Target, quinol monooxygenase YgiN from Gallaecimonas pentaromativorans: MHEELAVVATIVAEQGFEAEVLAALKAVELKTQDEDGCLYYHLYRDSADSTRLVMLERWRDQAALDAHIAAAPFQALAQALEGKAQLQVTTLSREP
Starting binder, a nanobody: QVQLVESGGGLVQPGGSLRLSCAASGFDIRFYNMAWFRQAPGKEREGVSWLRVVDGSTTYVDSVKDRFTISRHNANNTVYLQMNMLKPEDTAIYYCAAANLFIRSISSEAFDYWGQGTQVTVSS

Computed backbone of the complex, before any changes:
Amino acid sequence: MHEELAVVATIVAEQGFEAEVLAALKAVELKTQDEDGCLYYHLYRDSADSTRLVMLERWRDQAALDAHIAAAPFQALAQALEGKAQLQVTTLSREP
Amino acid sequence: QVQLVESGGGLVQPGGSLRLSCAASGFDIRFYNMAWFRQAPGKEREGVSWLRVVDGSTTYVDSVKDRFTISRHNANNTVYLQMNMLKPEDTAIYYCAAANLFIRSISSEAFDYWGQGTQVTVSS
Repeated sequence: MHEELAVVATIVAEQGFEAEVLAALKAVELKTQDEDGCLYYHLYRDSADSTRLVMLERWRDQAALDAHIAAAPFQALAQALEGKAQLQVTTLSREP
Repeated sequence: QVQLVESGGGLVQPGGSLRLSCAASGFDIRFYNMAWFRQAPGKEREGVSWLRVVDGSTTYVDSVKDRFTISRHNANNTVYLQMNMLKPEDTAIYYCAAANLFIRSISSEAFDYWGQGTQVTVSS
């Protein structure tokens, strides 16, 4: 319980890459649902700024998140988006 | 308020060792490619070592291969550079740098966050 993590990842595509970035994020969203320790993993668009996409995530523990980062779906996303998007990540611990 | 703070530099004799530390605050190093760069007097800043998030791979410039080791300690949000068999040509200011994990370029222009540097001097 004290180990549960939330992740807020904000992604903004570089000009001209918007459709490609969205498609890649949707693919990782689908594939990540099956990963051990994935409690929640869904893509949202900022309702006030349509250029900002947000992946909201919940992970059972740090080991699950580390495994996700090392897994093929995430690695494929990172490779596909090189030079095509900006990323900001906040990792949160559940407040007891 | 991203901050990278290097420490561990100093004066060492040829053949000696030093371990540099880079403490990060304001972001989680697990989501950033981390690197060490160095700049000797009168020379361009050059990459020394890189640690990629996605596959955990490490890369080194040829001149330091097998002598330097980059590592990270996630619990304290810190990156290290272990420098062994130091040579006078390793004398430089060493900088820690970070780029988000979508950036696979290893050039200095690709890195968004930089420390202020720590001096390493190798002399007899």

Residues are numbered sequentially along each chain as shown, not by an antibody scheme. The site on the target combines helix and strand surfaces. Ile69, Phe74, Ala78, Leu81, Leu87 and Val89 offer greasy ground, while Gln62, Asp66, Gln75, Glu82 and Thr91 add polar or charged groups. In the starting model, the binder's Phe31 packs against Ile69 and Val89, Leu101 and Phe102 cover the greasy centre, and Arg104 forms a salt bridge with Glu82.

All structures and binding effects here are computed predictions; none comes from a laboratory measurement. Each mutant is compared with the working design, the best-ranked design so far.

Mutant 1: position 31

What happens with glycine in place of Phe31? This residue sits in the binder's first loop (CDR1), where its aromatic ring packs against the target's Ile69 and Val89.

Result: The mutant comes out behind in the prediction, so Phe31 stays. The model no longer settles on a reliable placement, so no new contacts can be read. A likely reason is that glycine has no side chain to cover those two greasy residues.

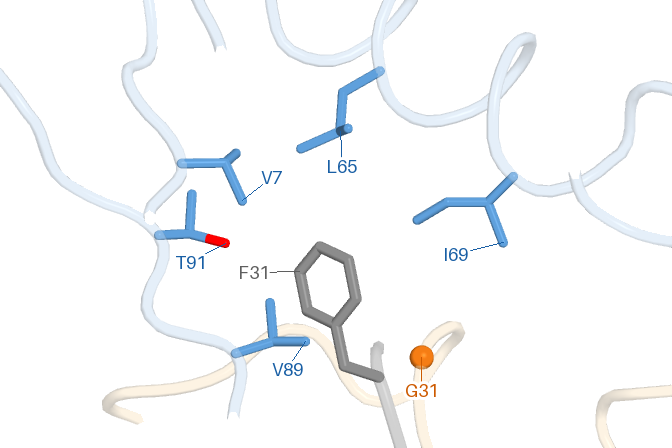
Glycine in place of the binder's Phe31, with the old side chain in gray, the new residue in orange and target residues including Ile69 and Val89 in blue. Each close-up shows one of several predicted models, with close polar atoms joined by dashes; a bond that most other predictions lack is treated as absent in the text.

Mutant 2: position 53

What does isoleucine in place of Val53 do? Val53 lies in the second loop (CDR2) and makes only slight contact with the target's Ile69.

Result: The mutation is predicted to be neutral, and the working design is unchanged. Ile53 now packs properly against Ile69, as a slightly larger greasy side chain might, but the binder's Phe102 loses its packing on the target's Ile11. The two shifts may offset each other.

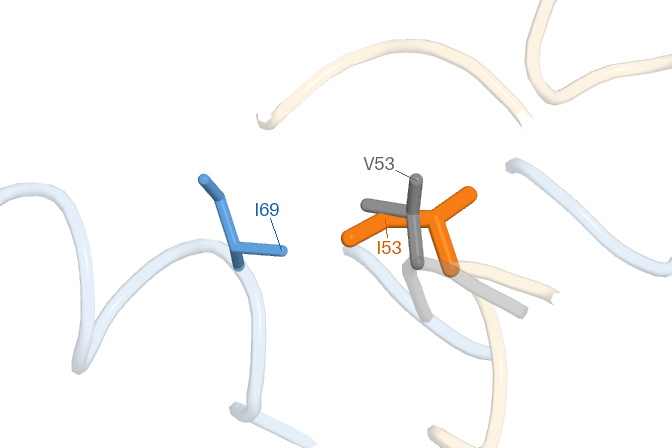
Isoleucine in place of the binder's Val53, near the target's Ile69.

Mutant 3: position 32

How does serine fare in place of Tyr32? The tyrosine, in CDR1, lightly brushes the target's Leu87 and Val89.

Result: Computed binding goes down, and Tyr32 is kept. No dependable arrangement of the complex emerges, so the new contacts are unknown. Serine is small and lacks the aromatic ring, which probably leaves this edge of the interface less well filled.

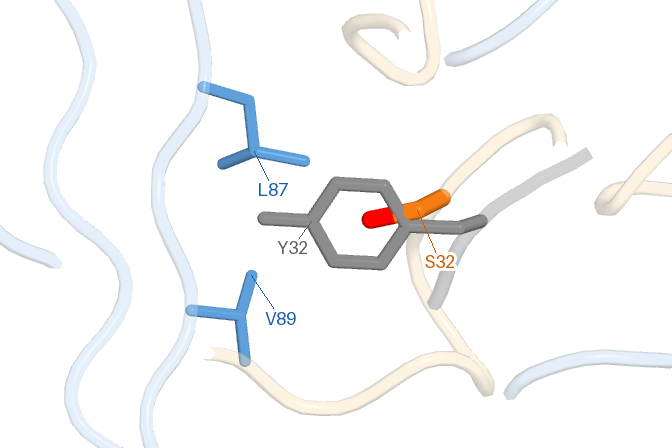
Serine in place of the binder's Tyr32, beside the target's Leu87 and Val89.

Mutant 4: position 28

Is the side chain of Asp28 needed, or will glycine do? Asp28, in CDR1, forms a hydrogen bond with the target's Thr91.

Result: The mutation is predicted to be tolerated, with no real change in rank, and is not carried forward. Gly28 keeps no steady contact with the target, and the backbone hydrogen bond from the binder's Val54 to Gln75 also disappears. Perhaps the polar contact at Thr91 contributes little by itself.

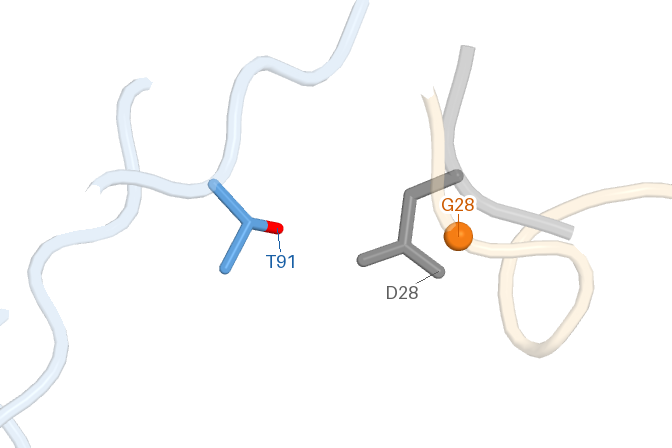
Glycine in place of the binder's Asp28, near the target's Thr91.

Mutant 5: position 103

Can valine stand in for Ile103? This residue belongs to the long third loop (CDR3) and has no steady contact with the target.

Result: The mutant comes out ahead in the prediction and becomes the working design. Val103 lightly touches the target's Glu82 and Gln86, while the backbone hydrogen bond from Val54 to Gln75 is lost. Those contacts do not clearly explain the gain.

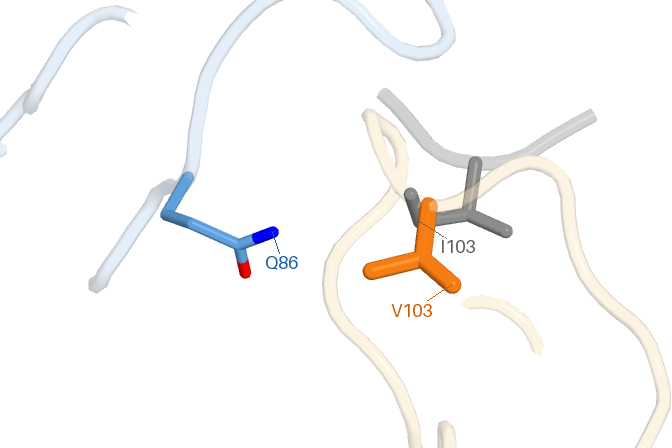
Valine in place of the binder's Ile103, near the target's Gln86.

Mutant 6: position 100

With Val103 in place, what does tryptophan do in place of Asn100? Asn100, in CDR3, hydrogen-bonds to the target's Gln86 and packs against Leu87.

Result: The mutation is predicted to be severely damaging, and Asn100 remains. The model gives no trustworthy placement, so the fate of the tryptophan cannot be followed. The likely problem is size, since a bulky ring system replaces a small polar side chain.

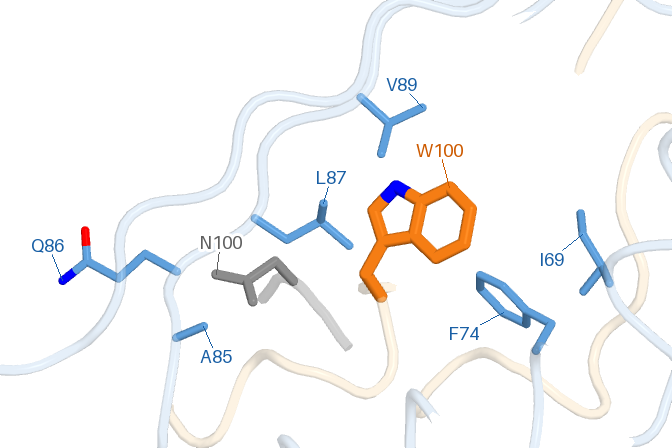
Tryptophan in place of the binder's Asn100, with target residues including Gln86 and Leu87.

Mutant 7: position 32

What if proline takes the place of Tyr32? In the current model, the tyrosine side chain hydrogen-bonds to the backbone of the target's Val89.

Result: Computed binding goes down sharply, and the mutation is dropped. Again the model offers no pose that can be relied on. Proline has neither the ring nor the hydroxyl of tyrosine, and it also stiffens the loop; any of these may contribute.

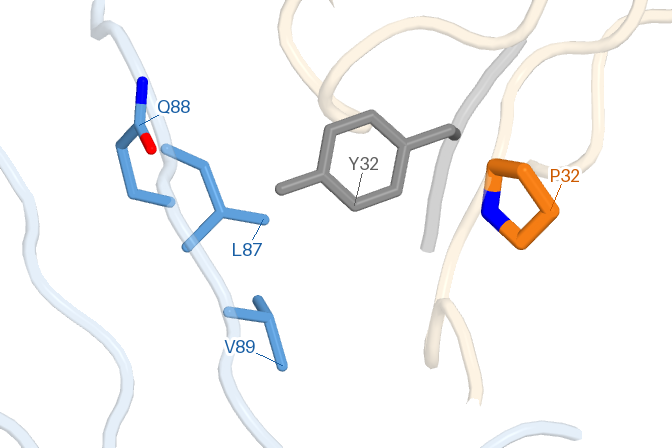
Proline in place of the binder's Tyr32, near the target's Leu87, Gln88 and Val89.

Mutant 8: position 113

Does it matter which large aromatic residue sits near the end of CDR3? Here tryptophan goes in place of Tyr113, which makes only slight contact with the target's Gln88.

Result: There is next to no difference in predicted binding, and Tyr113 stays. Trp113 grazes Gln88 just as the tyrosine does. One aromatic side chain replaces another at the margin of the interface, which probably accounts for the small effect.

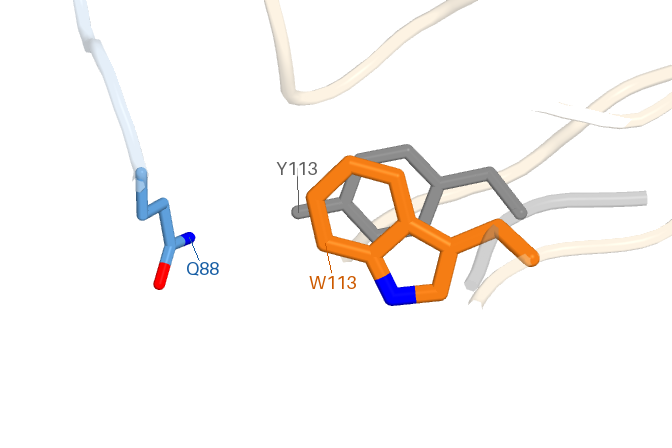
Tryptophan in place of the binder's Tyr113, beside the target's Gln88.

Mutant 9: position 31

Must the side chain at position 31 be aromatic? Leucine is placed there instead of Phe31, which packs against the target's Ile69, Phe74 and Val89.

Result: The mutation is predicted to be tolerated, giving about the same rank, so the working design keeps Phe31. Leu31 still packs against Phe74 and Val89 but loses Ile69. Being greasy and fairly large, leucine appears to do most of the same work.

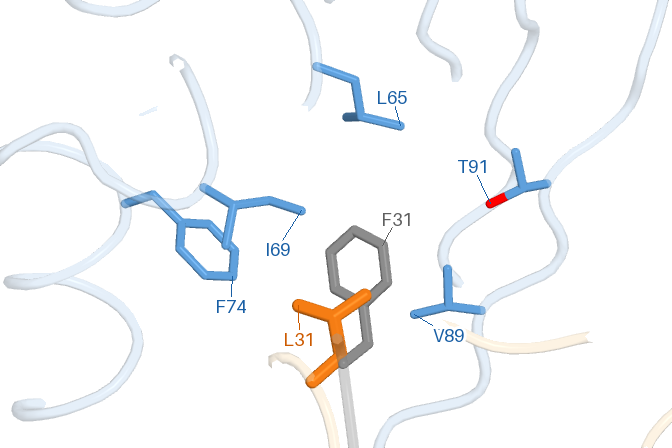
Leucine in place of the binder's Phe31, among target residues including Ile69, Phe74 and Val89.

Mutant 10: position 101

How does isoleucine perform in place of Leu101? The leucine, in CDR3, packs against the target's Phe74, Ala78 and Leu87.

Result: The mutation is predicted to weaken binding, and Leu101 is retained. Ile101 packs against the same three residues, so the contacts do not explain the loss. The two side chains are equally greasy but branch differently, so shape may matter here.

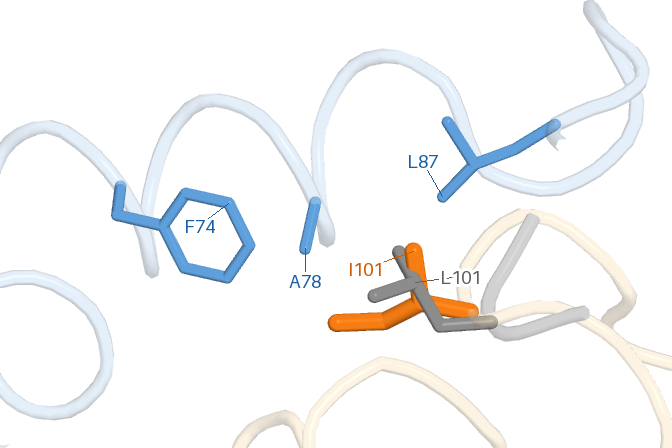
Isoleucine in place of the binder's Leu101, near the target's Phe74, Ala78 and Leu87.

Mutant 11: position 53

What does isoleucine in place of Val53 do now that residue 103 is valine? In this working design, Val53 just grazes the target's Gln75.

Result: This time the mutant comes out ahead, and Ile53 joins the working design. The backbone of Ile53 hydrogen-bonds to Gln75; elsewhere, the binder's Arg30 packs on Leu65 and its Asn74 hydrogen-bonds to Asp66. The same mutation was neutral beside Ile103, so its value may depend on its surroundings, though the contacts do not prove it.

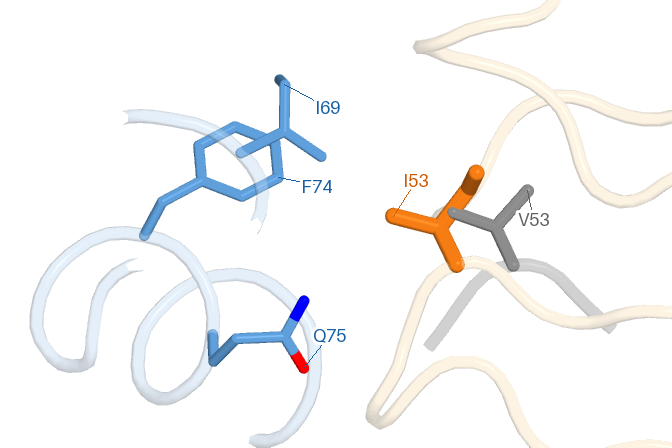
Isoleucine in place of the binder's Val53, near the target's Ile69, Phe74 and Gln75.

Mutant 12: position 100

Would arginine suit the place of Asn100? The asparagine currently packs against the target's Leu87.

Result: Computed binding goes down, and Asn100 stays. Arg100 hydrogen-bonds to Gln86 but gives up the packing on Leu87, while the binder's Arg30 gains packing on Ile69. One possible reading is that a long, charged side chain fits poorly here when nothing else changes.

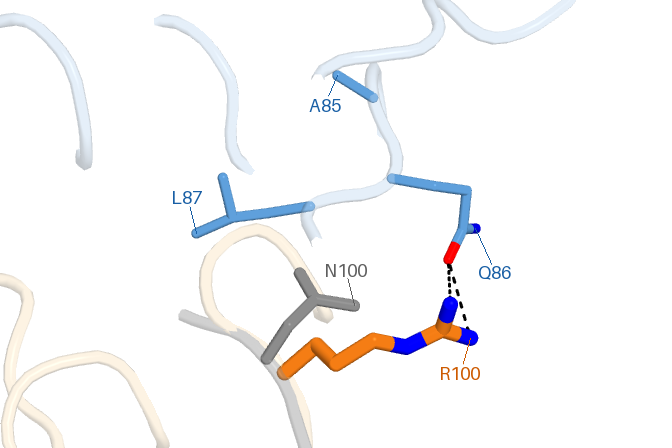
Arginine in place of the binder's Asn100, near the target's Ala85, Gln86 and Leu87.

Mutant 13: position 30

Is positive charge enough at position 30? Lysine goes in place of Arg30, a CDR1 residue that hydrogen-bonds to the target's Gln62, packs on Leu65 and forms a salt bridge with Asp66.

Result: The mutation is predicted to be highly damaging, and Arg30 is kept. Lys30 merely packs against Asp66. Tyr32, Val54 and Asn100 gain hydrogen bonds, but Asp28 loses packing on Thr91, and Ile53 and Asp55 lose backbone hydrogen bonds to Gln75. Lysine keeps the charge but not arginine's broad, flat head group, which may be what holds several partners at once.

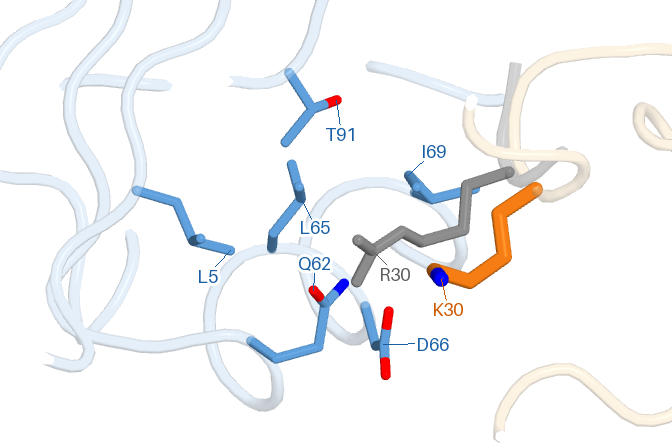
Lysine in place of the binder's Arg30, with target residues including Gln62, Leu65 and Asp66.

Mutant 14: positions 28, 30, 32 and 104

What follows from four mutations together: glycine in place of Asp28, leucine in place of Arg30, valine in place of Tyr32, and lysine in place of Arg104? Asp28 bonds to and packs on Thr91; Arg30 engages Gln62, Leu65 and Asp66; Tyr32 lightly touches Val89; Arg104 packs on Glu82.

Result: The mutant falls far behind in the prediction, and none of the four is kept. Leu30 retains only Leu65, Lys104 still packs on Glu82, and Gly28 and Val32 have no steady contact. Asn100 and Phe102 gain contacts with Gln86. Losing the charge at position 30 is a plausible contributor, but the set cannot assign shares.

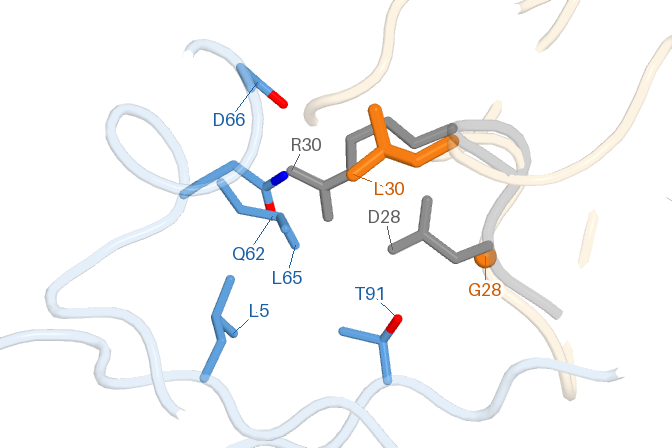
Leucine in place of the binder's Arg30 and glycine in place of Asp28, near target residues including Gln62, Asp66 and Thr91.

Mutant 15: position 55

Does the acidic side chain of Asp55 matter? Glycine replaces this CDR2 residue, whose backbone hydrogen-bonds to the target's Gln75.

Result: The mutation is predicted to be advantageous, and Gly55 enters the working design. Its backbone hydrogen bond to Gln75 remains, as it can without a side chain. That explains why the change is tolerated, but not why it helps.

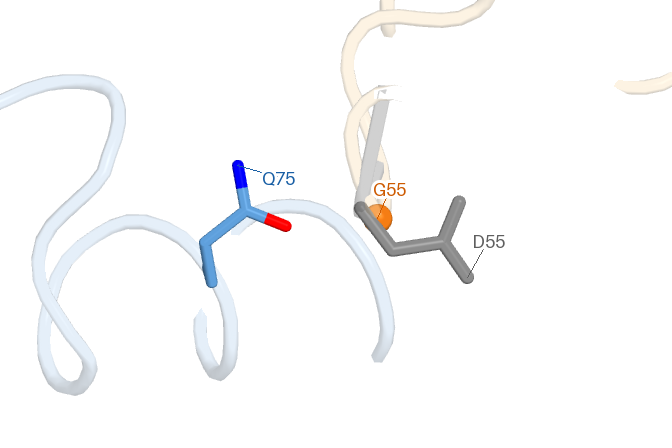
Glycine in place of the binder's Asp55, near the target's Gln75.

Mutant 16: positions 100, 105, 107 and 112

What do four CDR3 mutations do together: arginine in place of Asn100, glycine in place of Ser105 and of Ser107, and alanine in place of Asp112? Asn100 packs on Leu87; the other three have no steady target contact.

Result: The combination is predicted to strengthen binding and is carried forward whole. The Arg100 side chain hydrogen-bonds to the backbone of Leu87, while the other new residues still touch nothing steadily. Phe102 gains packing on Ala78 and Arg104 on Glu82, though Val54 loses Glu82. Arginine alone ranked behind earlier, so its companions or the changed background may matter; no single mutation can take the credit.

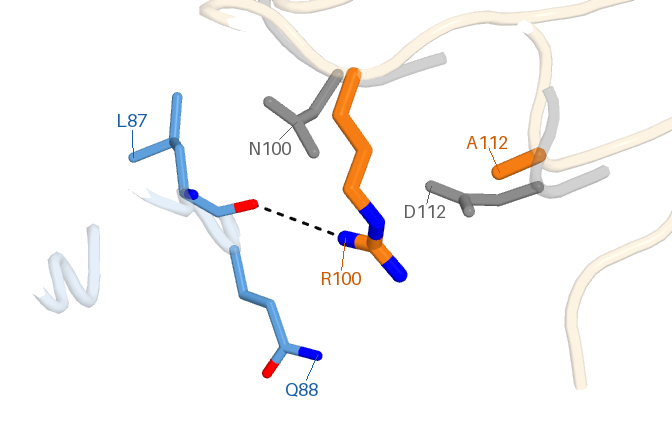
Arginine in place of the binder's Asn100 and alanine in place of Asp112, near the target's Leu87 and Gln88.

The final design

The last mutant is the best design overall, and its predicted binding is far ahead of the start. It carries Ile53, Gly55, Arg100, Val103, Gly105, Gly107 and Ala112.

Final binder: QVQLVESGGGLVQPGGSLRLSCAASGFDIRFYNMAWFRQAPGKEREGVSWLRIVGGSTTYVDSVKDRFTISRHNANNTVYLQMNMLKPEDTAIYYCAAARLFVRGIGSEAFAYWGQGTQVTVSS

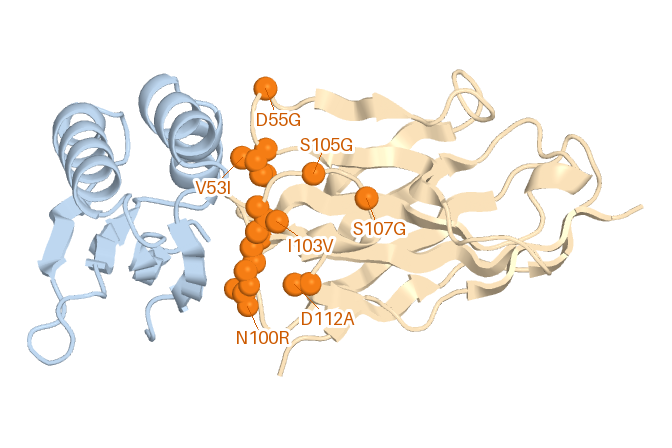
The whole final complex, with the target in pale blue, the binder in pale orange and the side chains that differ from the start as orange spheres.

What this target wants from a binder

The predictions favor a greasy centre framed by well-placed polar contacts. Position 31 needs a sizeable greasy side chain to cover Ile69, Phe74 and Val89: phenylalanine and leucine rank alike, glycine behind. Position 101 favors leucine over isoleucine, even with the same contacts. Phe102 packs on Ala78, Leu81, Ala85 and Leu87 in the final model, but no mutant tests it.

Position 30 favors arginine, which reaches Gln62, Leu65 and Asp66 together; lysine alone is strongly disfavored. Tyrosine is the safest choice at 32, since serine and proline both rank behind, and valine was tried only within a losing group. Asp28 seems dispensable on its own, despite its bond to Thr91.

In CDR2, backbone hydrogen bonds to Gln75 accompany isoleucine at 53 and glycine at 55, although isoleucine helped only in the later background. At 103, valine is favored over isoleucine for reasons the contacts leave open.

Position 100 calls for caution. Tryptophan is strongly disfavored, and arginine is favored only alongside the changes at 105, 107 and 112, whose separate effects are unknown. Arg104 faces the acidic Glu82, a sensible match of charge, but lysine there was never tested alone.